The site on this target, an anti-sigma factor antagonist from Actinomycetes, poses a mixed chemical problem. Its helices and loops place aliphatic side chains among arginines and acidic residues, so a binder must cover nonpolar surface while accommodating nearby charges. The binder here is an antibody Fv.

Target sequence: MPTPTIQERQIVEVGPRLDAGTVARLRPRLHAAVDSGAGDMVVDCSRLEMIDATGLGVLVGTHRRALRAERRLVLRDVPPRVMRLLAITRLHRVLRVEVPAAAAA

Starting design: VH: EVQLVESGGGLVQPGGSLRLSCAASGFPFNLYIIHWVRQAPGKGLEWVASIIILFGTTYYADSVKGRFTISADTSKNTAYLQMNSLRAEDTAVYYCARSALNPNGAHNFDYWGQGTLVTVSS VL: DIQMTQSPSSLSASVGDRVTITCRASQSIGNALAWYQQKPGKAPKLLIYSASTLQSGVPSRFSGSRSGTDFTLTISSLQPEDFATYYCQQYGSPSLEGITFGQGTKVEIK

Predicted starting complex, target first:
């Protein structure tokens, strides 16, 4: 497998809510994106304002689906409130969160 | 109607074991956090343990780590507190309580059971 | 570790009095504080969360406020059913392991 330094990524935006009221629409979209693409799949969280237990479950389910498709799910621009919830659930150990570009420099 | 009903308390010798149950109804159990909070006779409230049901994530107070285990059975909508190596200072009313798993609600214990008394005495 | 200093430990008051109970955090916790009421032989009941947000079904005579690390529960006009013990709870730590309660304030009839 080649190890390119930069590769175009499939990007899917989720927002402003990933919760019980939105998961019926968002789960199929995320899963279809996993099934139809290759390489990293980036979930853009920059507009995400609300996430609940159901939304967290969708992220974990999408992550597992990506693994089965030999793809990597990456969360981008996770807001602090969402990051705290990932930490409380210890899902930050399971879900890959992209390091901010400034921190990587 | 949200309900939490504790059971399993009683009299036990130091070094003994008890298992407490917290039977839940009236809400989607697996989307919540269940907590155990205890209150020694005439004393204040002390958080003991928590479980985030959906992911199985557990937390314990330092005073009970290694002796107590919190768990849940979603098919029965029931959380458990297994208490081993009990000490006199574990004597308390044990409450279960819930909080919603979201950024704003995870630490707000909005419903509590009525409690079950555990007495550890020789 | 965040310590909560709750005061007073007890107070006596008459129906109609304005009652004030204070909790001080040992370090900044933002608005991560809740207040509970407990009557003898009963479980605690959530009154206020996020320092000042009233829980649904709680009478409007209860209010909460924050000034820095000082938090206040106020009962504007004490009613007979308000004689109870009150606890603050801090949750300023990022994990659930950091939850602590104040020592409690017993409000007694004078």
């Amino acid at each position: 497998m080649p190890t390119p330094t930069i590769q175009e990524r499939q990007i899917v935006e989720v927002g402003p809510r990933l919760d019980a009221g939105t998961v019926a629409r968002l789960r199929p979209r995320l899963h279809a994106a996993v099934d139809s693409g290759a390489g990293d799949m980036v979930v853009d969280c920059s507009r995400l304002e609300m996430i609940d237990a159901t939304g967290l479950g969708v992220l974990v389910g999408t992550h597992r689906r990506a693994l089965r498709a030999e793809r990597r799910l990456v969360l981008r621009d996770v807001p602090p409130r969402v990051m705290r919830l990932l930490a409380i659930t210890r899902l930050h150990r399971v879900l890959r969160v992209e390091v901010p570009a400034a921190a990587a420099a | 109607e949200v309900q939490l009903v504790e059971s399993g308390g009683g009299l036990v010798q130091p070094g003994g074991s008890l298992r407490l149950s917290c039977a839940a109804s009236g809400f989607p159990f697996n989307l919540y956090i269940i907590h155990w909070v205890r209150q020694a006779p005439g004393k204040g409230l002390e958080w003991v343990a928590s479980i985030i049901i959906l992911f199985g994530t557990t937390y314990y107070a330092d005073s009970v780590k290694g002796r107590f285990t919190i768990s849940a059975d979603t098919s029965k909508n029931t959380a458990y507190l297994q208490m081993n190596s009990l000490r006199a200072e574990d004597t308390a009313v044990y409450y279960c309580a819930r909080s919603a798993l979201n950024p704003n609600g995870a630490h707000n214990f909005d419903y509590w059971g009525q409690g079950t008394l555990v007495t550890v005495s020789s | 570790d965040i310590q909560m200093t709750q005061s007073p430990s007890s107070l006596s008051a008459s129906v109609g009095d304005r009652v004030t109970i204070t909790c001080r955090a040992s370090q900044s916790i933002g608005n991560a504080l809740a207040w509970y009421q407990q009557k003898p032989g009963k479980a605690p009941k959530l009154l206020i969360y996020s320092a000042s947000t009233l829980q649904s079904g709680v009478p409007s005579r209860f209010s909460g406020s924050r000034s820095g690390t000082d938090f206040t529960l106020t009962i504007s006009s004490l009613q007979p059913e308000d004689f109870a013990t009150y606890y603050c709870q801090q949750y300023g730590s990022p994990s659930l392991e950091g939850i602590t309660f104040g020592q409690g304030t017993k409000v007694e009839i004078k």

All structures and binding outcomes are predictions, with no experimental measurement behind them. Heavy- and light-chain residues carry the prefixes H: and L:, target residues carry none, and numbering is sequential along each chain. Each design is compared with its parent, the best design up to that point.

Initially, CDR-H2 lies against L56, V60 and the stretch from I88 to L91. CDR-H3 runs along I51 to A53 and reaches R81 and L85, while H:L31 touches A53 and L:L96 touches I88.

## Design 1

With H:F55Y and L:L96M, predicted affinity falls sharply. In CDR-H2, H:F55 sits among L56, V60, T89 and L91. Tyrosine adds a hydrogen bond to the G57 backbone but loses V60, while the CDR-L3 methionine only grazes I88. A hydroxyl may suit this nonpolar patch poorly, although either substitution could be responsible.

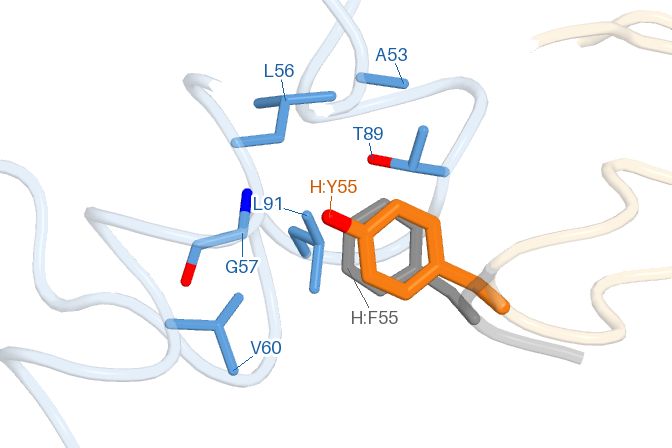
H:F55Y near L56, G57, V60, T89 and L91, with the old side chain gray, the new one orange and target residues blue. Only one of the repeated predictions is pictured each time, with dashes for its possible hydrogen bonds; the description keeps to bonds found in a majority of the models.

## Design 2

H:I53P with H:H107F is a predicted gain for binding. H:53 makes no lasting contact as either residue. In CDR-H3, histidine only brushes I88, whereas phenylalanine rests against I88 and R84, plausibly covering their aliphatic portions better. H:N102 also gains M50, while L:L96 loosens from I88. Both substitutions are carried forward.

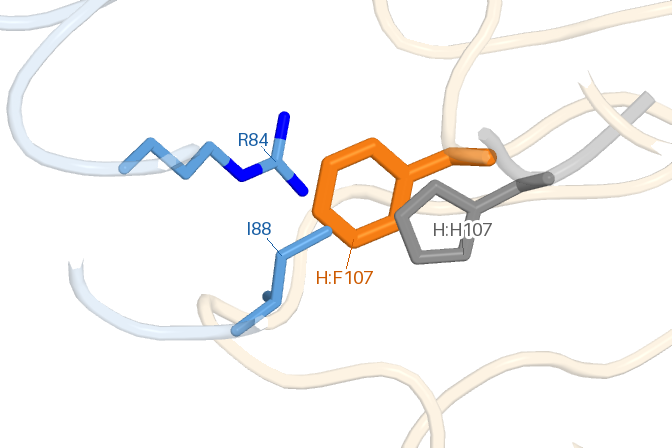
H:H107F beside R84 and I88.

## Design 3

H:N102V and L:S93Y render the binder less potent in the model. Valine in CDR-H3 keeps D52 but loses M50, and tyrosine in CDR-L3 forfeits the backbone hydrogen bond from L:S93 to R84. H:N104 also releases R81, so weaker anchoring of the arginines may contribute.

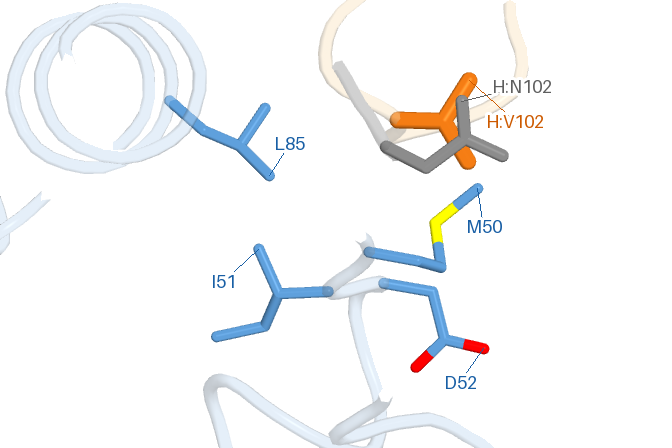
H:N102V near M50, I51, D52 and L85.

## Design 4

The H:F55D, L:G92P variant is likely to bind far less avidly than the parent. No reliable complex emerges, so its contacts cannot be read. Aspartate would put a charge between L56 and L91, and proline could constrain CDR-L3 near R84.

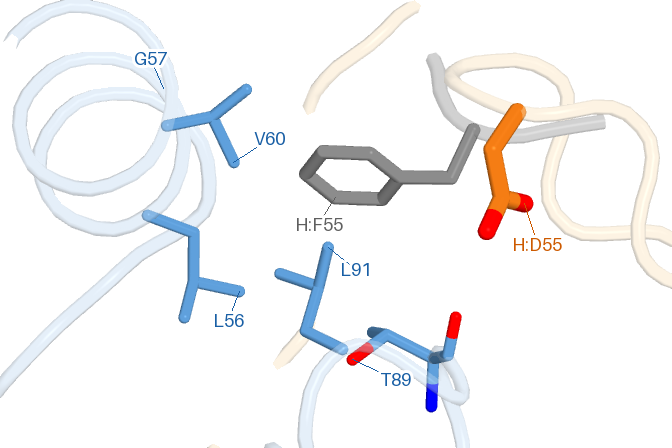
H:F55D, laid onto the parent's pose, near L56, V60, T89 and L91.

## Design 5

Once H:T57V, H:T58K and H:P103A are made, the binder is expected to hold the target about as tightly as before. H:V57 loses threonine's hydrogen bond to the T89 backbone, while H:K58 retains a main-chain bond to R90. H:A103 trades proline's packing for a backbone hydrogen bond with I51, which proline, lacking an amide hydrogen, cannot donate. These changes may cancel, and the parent stays.

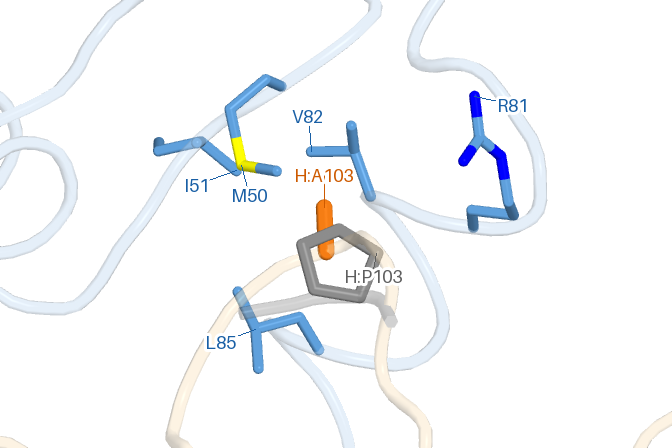
H:P103A near M50, I51, R81 and L85.

## Design 6

For H:T57V, H:N108I and L:A32D, computed affinity improves. H:V57 keeps only R90, and H:108 remains out of steady contact. In CDR-L1, previously uninvolved L:32 now forms salt bridges with R81 and R84. This charge pairing is the likeliest benefit, though it is not tested alone. It accompanies losses of H:L101 packing with L85 and T89 and of the bond from H:N104 to R81. All three substitutions enter the parent.

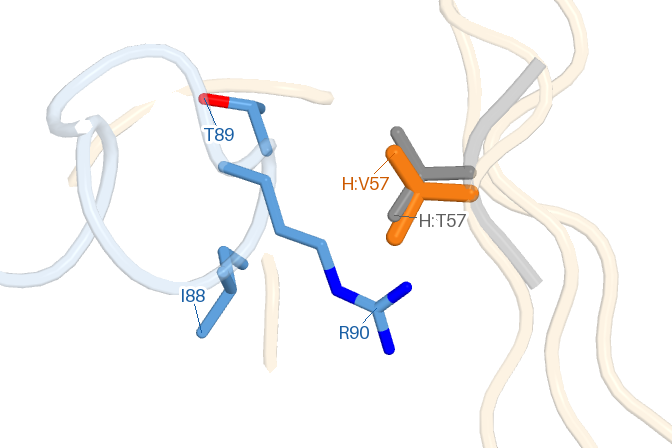
H:T57V beside I88, T89 and R90.

## Design 7

H:P103A with H:F107H appears neutral for predicted binding. Alanine again exchanges side-chain packing for the I51 backbone bond. Histidine now maintains contact with R84 and I88 and hydrogen-bonds to R84, suggesting that either ring can serve here, unless the alanine masks a cost. Neither substitution is kept.

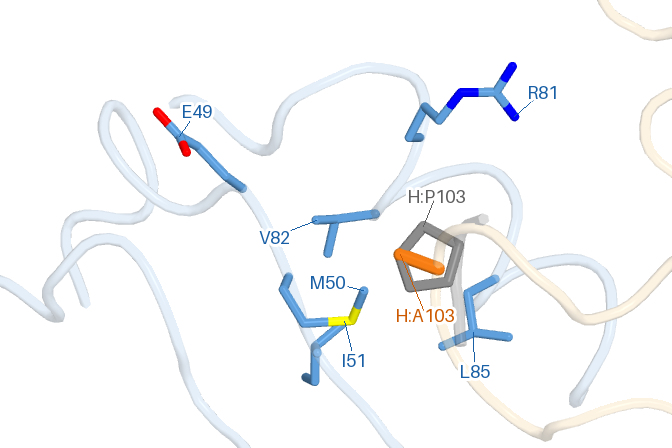
H:P103A near I51, R81, V82 and L85.

## Design 8

H:I52L and H:Y59N make the binder less potent in the prediction. Leucine preserves the T89 contact in CDR-H2. Asparagine, however, loses both the tyrosine's packing against I88 and its hydrogen bond to that residue's backbone, probably because it is too short.

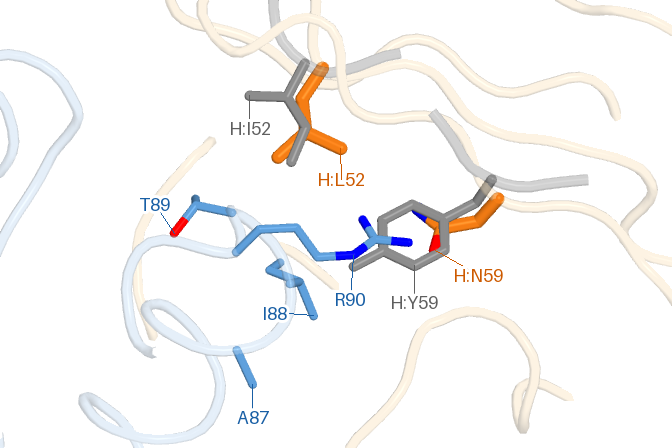
H:Y59N and H:I52L beside I88, T89 and R90.

## Design 9

The H:N30V, L:S95T variant is expected to bind about as well as the parent, which is retained. Both positions are peripheral: H:30 in CDR-H1 gives up a faint contact with A53, and L:95 in CDR-L3 still only skims I88.

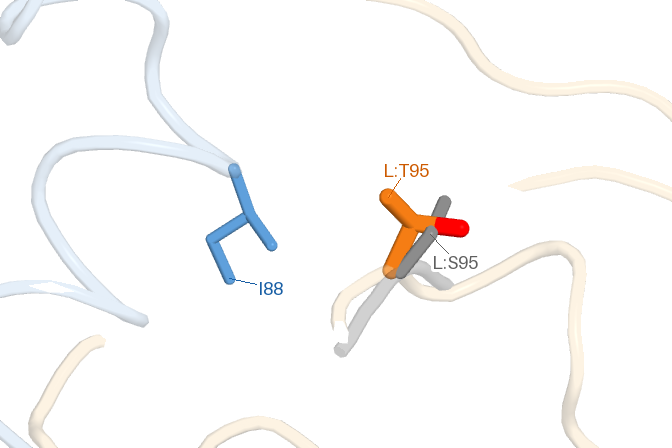
L:S95T beside I88.

## Design 10

Once H:L31Y and H:L101R are made, the modelled grip becomes far looser. No dependable pose is obtained. In the parent, both leucines meet A53, and H:L101 also touches L56 and bonds to the A53 backbone. A bulky ring and a long cation may be hard to accommodate on this nonpolar helix face.

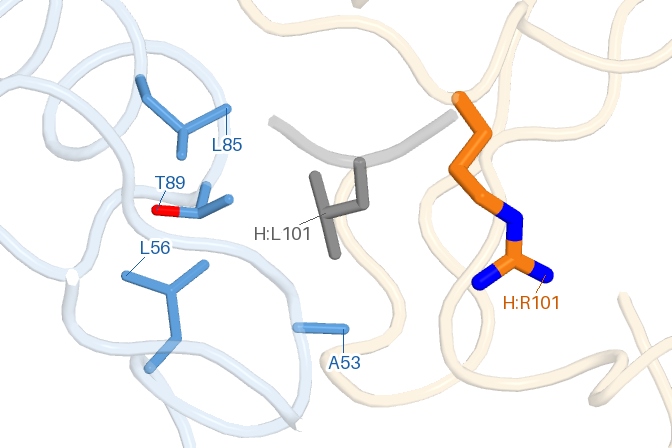
H:L101R, laid onto the parent's pose, near A53, L56, L85 and T89.

## Design 11

With H:I52T, H:Y59M and H:N102L, predicted affinity drops steeply. Threonine loses T89, methionine gives up the I88 backbone bond and most of the packing there, and leucine loses M50. H:L31 and H:L101 also lose their packing against A53, suggesting that the disturbance spreads across all the heavy-chain loops.

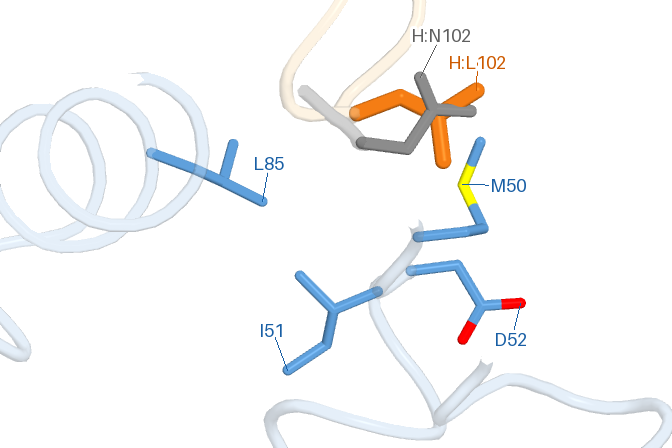
H:N102L near M50, I51, D52 and L85.

## Design 12

H:I33A with H:F55M is a large predicted loss for binding. Alanine removes a marginal CDR-H1 contact with I88. Methionine keeps T89 and L91 but not L56, which H:L101 also loses as the pose shifts. A flexible chain may be a poor replacement for the flat ring, so hydrophobicity alone may not suffice.

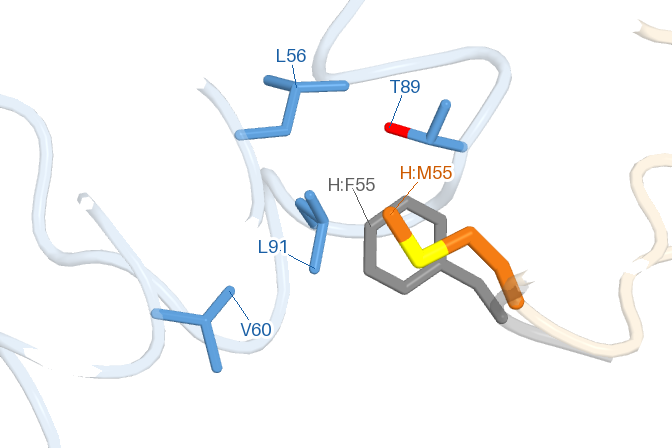
H:F55M near L56, V60, T89 and L91.

## Design 13

H:N102F, L:P94W and L:L96I render the modelled binder much less potent. Phenylalanine preserves the M50 and D52 contacts, and isoleucine remains marginal at I88. Tryptophan settles against R84, but the backbone hydrogen bonds from L:Y91 and L:S93 to that arginine disappear. The added bulk may disrupt how CDR-L3 holds R84.

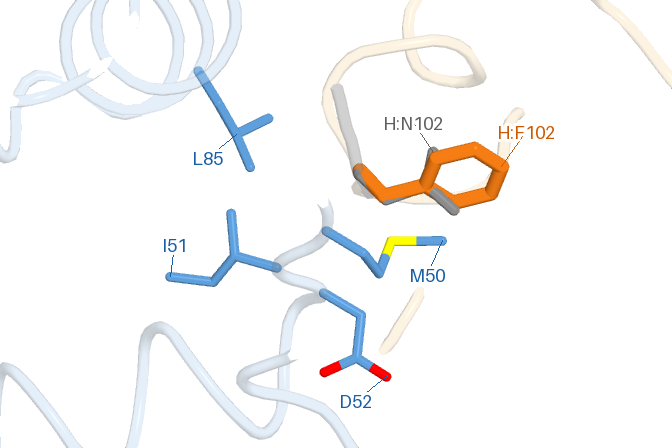
H:N102F near M50, I51, D52 and L85.

## Design 14

The H:Y59F, H:L101G, H:F107R variant is likely to bind much less avidly than the parent. Without its hydroxyl, H:59 loses the I88 bond and lies against T89 and R90 instead. Glycine keeps the A53 backbone bond but has no side chain to cover A53 and L56. Arginine still touches I88 but brings positive charge close to R84. Each is a plausible cost.

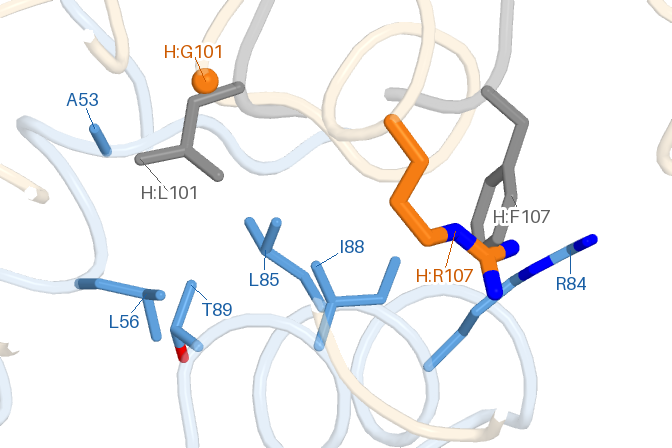
H:L101G and H:F107R near A53, L56, R84 and I88.

## Design 15

Once H:L31D and H:P103A are made, the binder is predicted to grip more tightly. Aspartate retains only a glancing contact with A53. Alanine again gives up proline's packing for the I51 backbone bond, and H:N104 gains M50. Since earlier designs containing H:P103A are neutral, the gain may depend on H:D31, though its contacts do not explain why. Both substitutions are adopted.

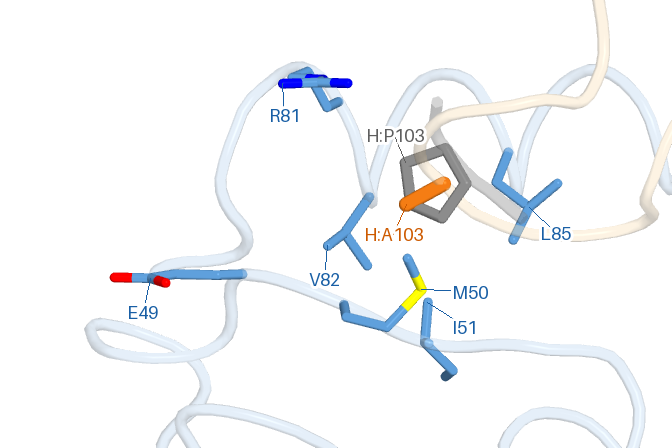
H:P103A near I51, R81, V82 and L85.

## Design 16

For H:A103V, H:A106P and L:P94D, computed affinity is maintained. Valine preserves the I51 bond and adds M50, R81 and V82, proline in CDR-H3 closes on I88, and aspartate forms a salt bridge with R84. However, H:N104 loses M50 and L:S93 loses its bond to R84, perhaps offsetting these additions. The parent is unchanged.

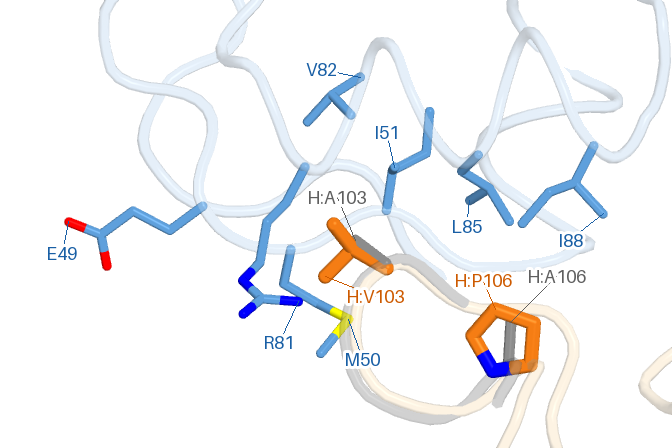
H:A103V and H:A106P near M50, I51, R81, V82 and I88.

## What the target asks of a binder

Design 15 is the best overall, with a confidently modelled interface and far better predicted binding than the start. It carries H:L31D, H:I53P, H:T57V, H:P103A, H:H107F, H:N108I and L:A32D.

Final design: VH: EVQLVESGGGLVQPGGSLRLSCAASGFPFNDYIIHWVRQAPGKGLEWVASIIPLFGVTYYADSVKGRFTISADTSKNTAYLQMNSLRAEDTAVYYCARSALNANGAFIFDYWGQGTLVTVSS VL: DIQMTQSPSSLSASVGDRVTITCRASQSIGNDLAWYQQKPGKAPKLLIYSASTLQSGVPSRFSGSRSGTDFTLTISSLQPEDFATYYCQQYGSPSLEGITFGQGTKVEIK

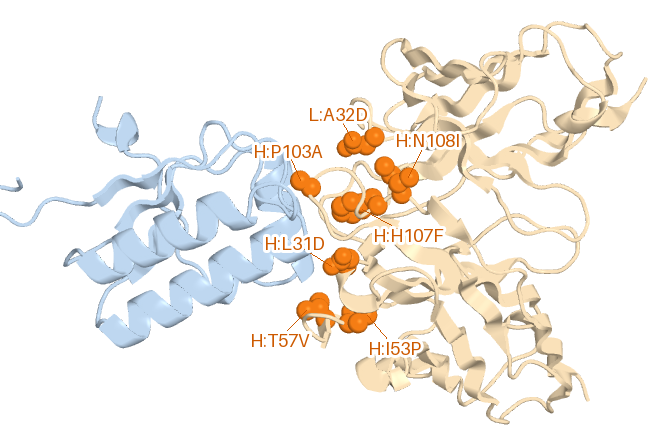
The final complex, with the target pale blue, the binder pale orange and side chains that differ from the start as orange spheres.

Because substitutions are always tested in groups, individual preferences remain inferences. On the nonpolar surface, the predictions favor phenylalanine at H:55 against L56, T89 and L91, leucine at H:101 against A53 and L56, and isoleucine at H:52 beside I88 and T89. Tyrosine at H:59 supplies both packing and a hydrogen bond at I88, and an aromatic ring at H:107 spans I88 and R84.

Along M50 to D52, they favor asparagine at H:102 and a small residue at H:103, with alanine and valine both able to bond to the I51 backbone. The basic patch is served by aspartate at L:32 and the L:Y91 and L:S93 backbones at R84, and by H:N104 at R81.

The predictions discourage replacing H:F55 or H:Y59, placing arginine or glycine at H:101, putting hydrophobic residues at H:102, bringing positive charge near R84, and adding bulk to CDR-L3 that disturbs its backbone bonds.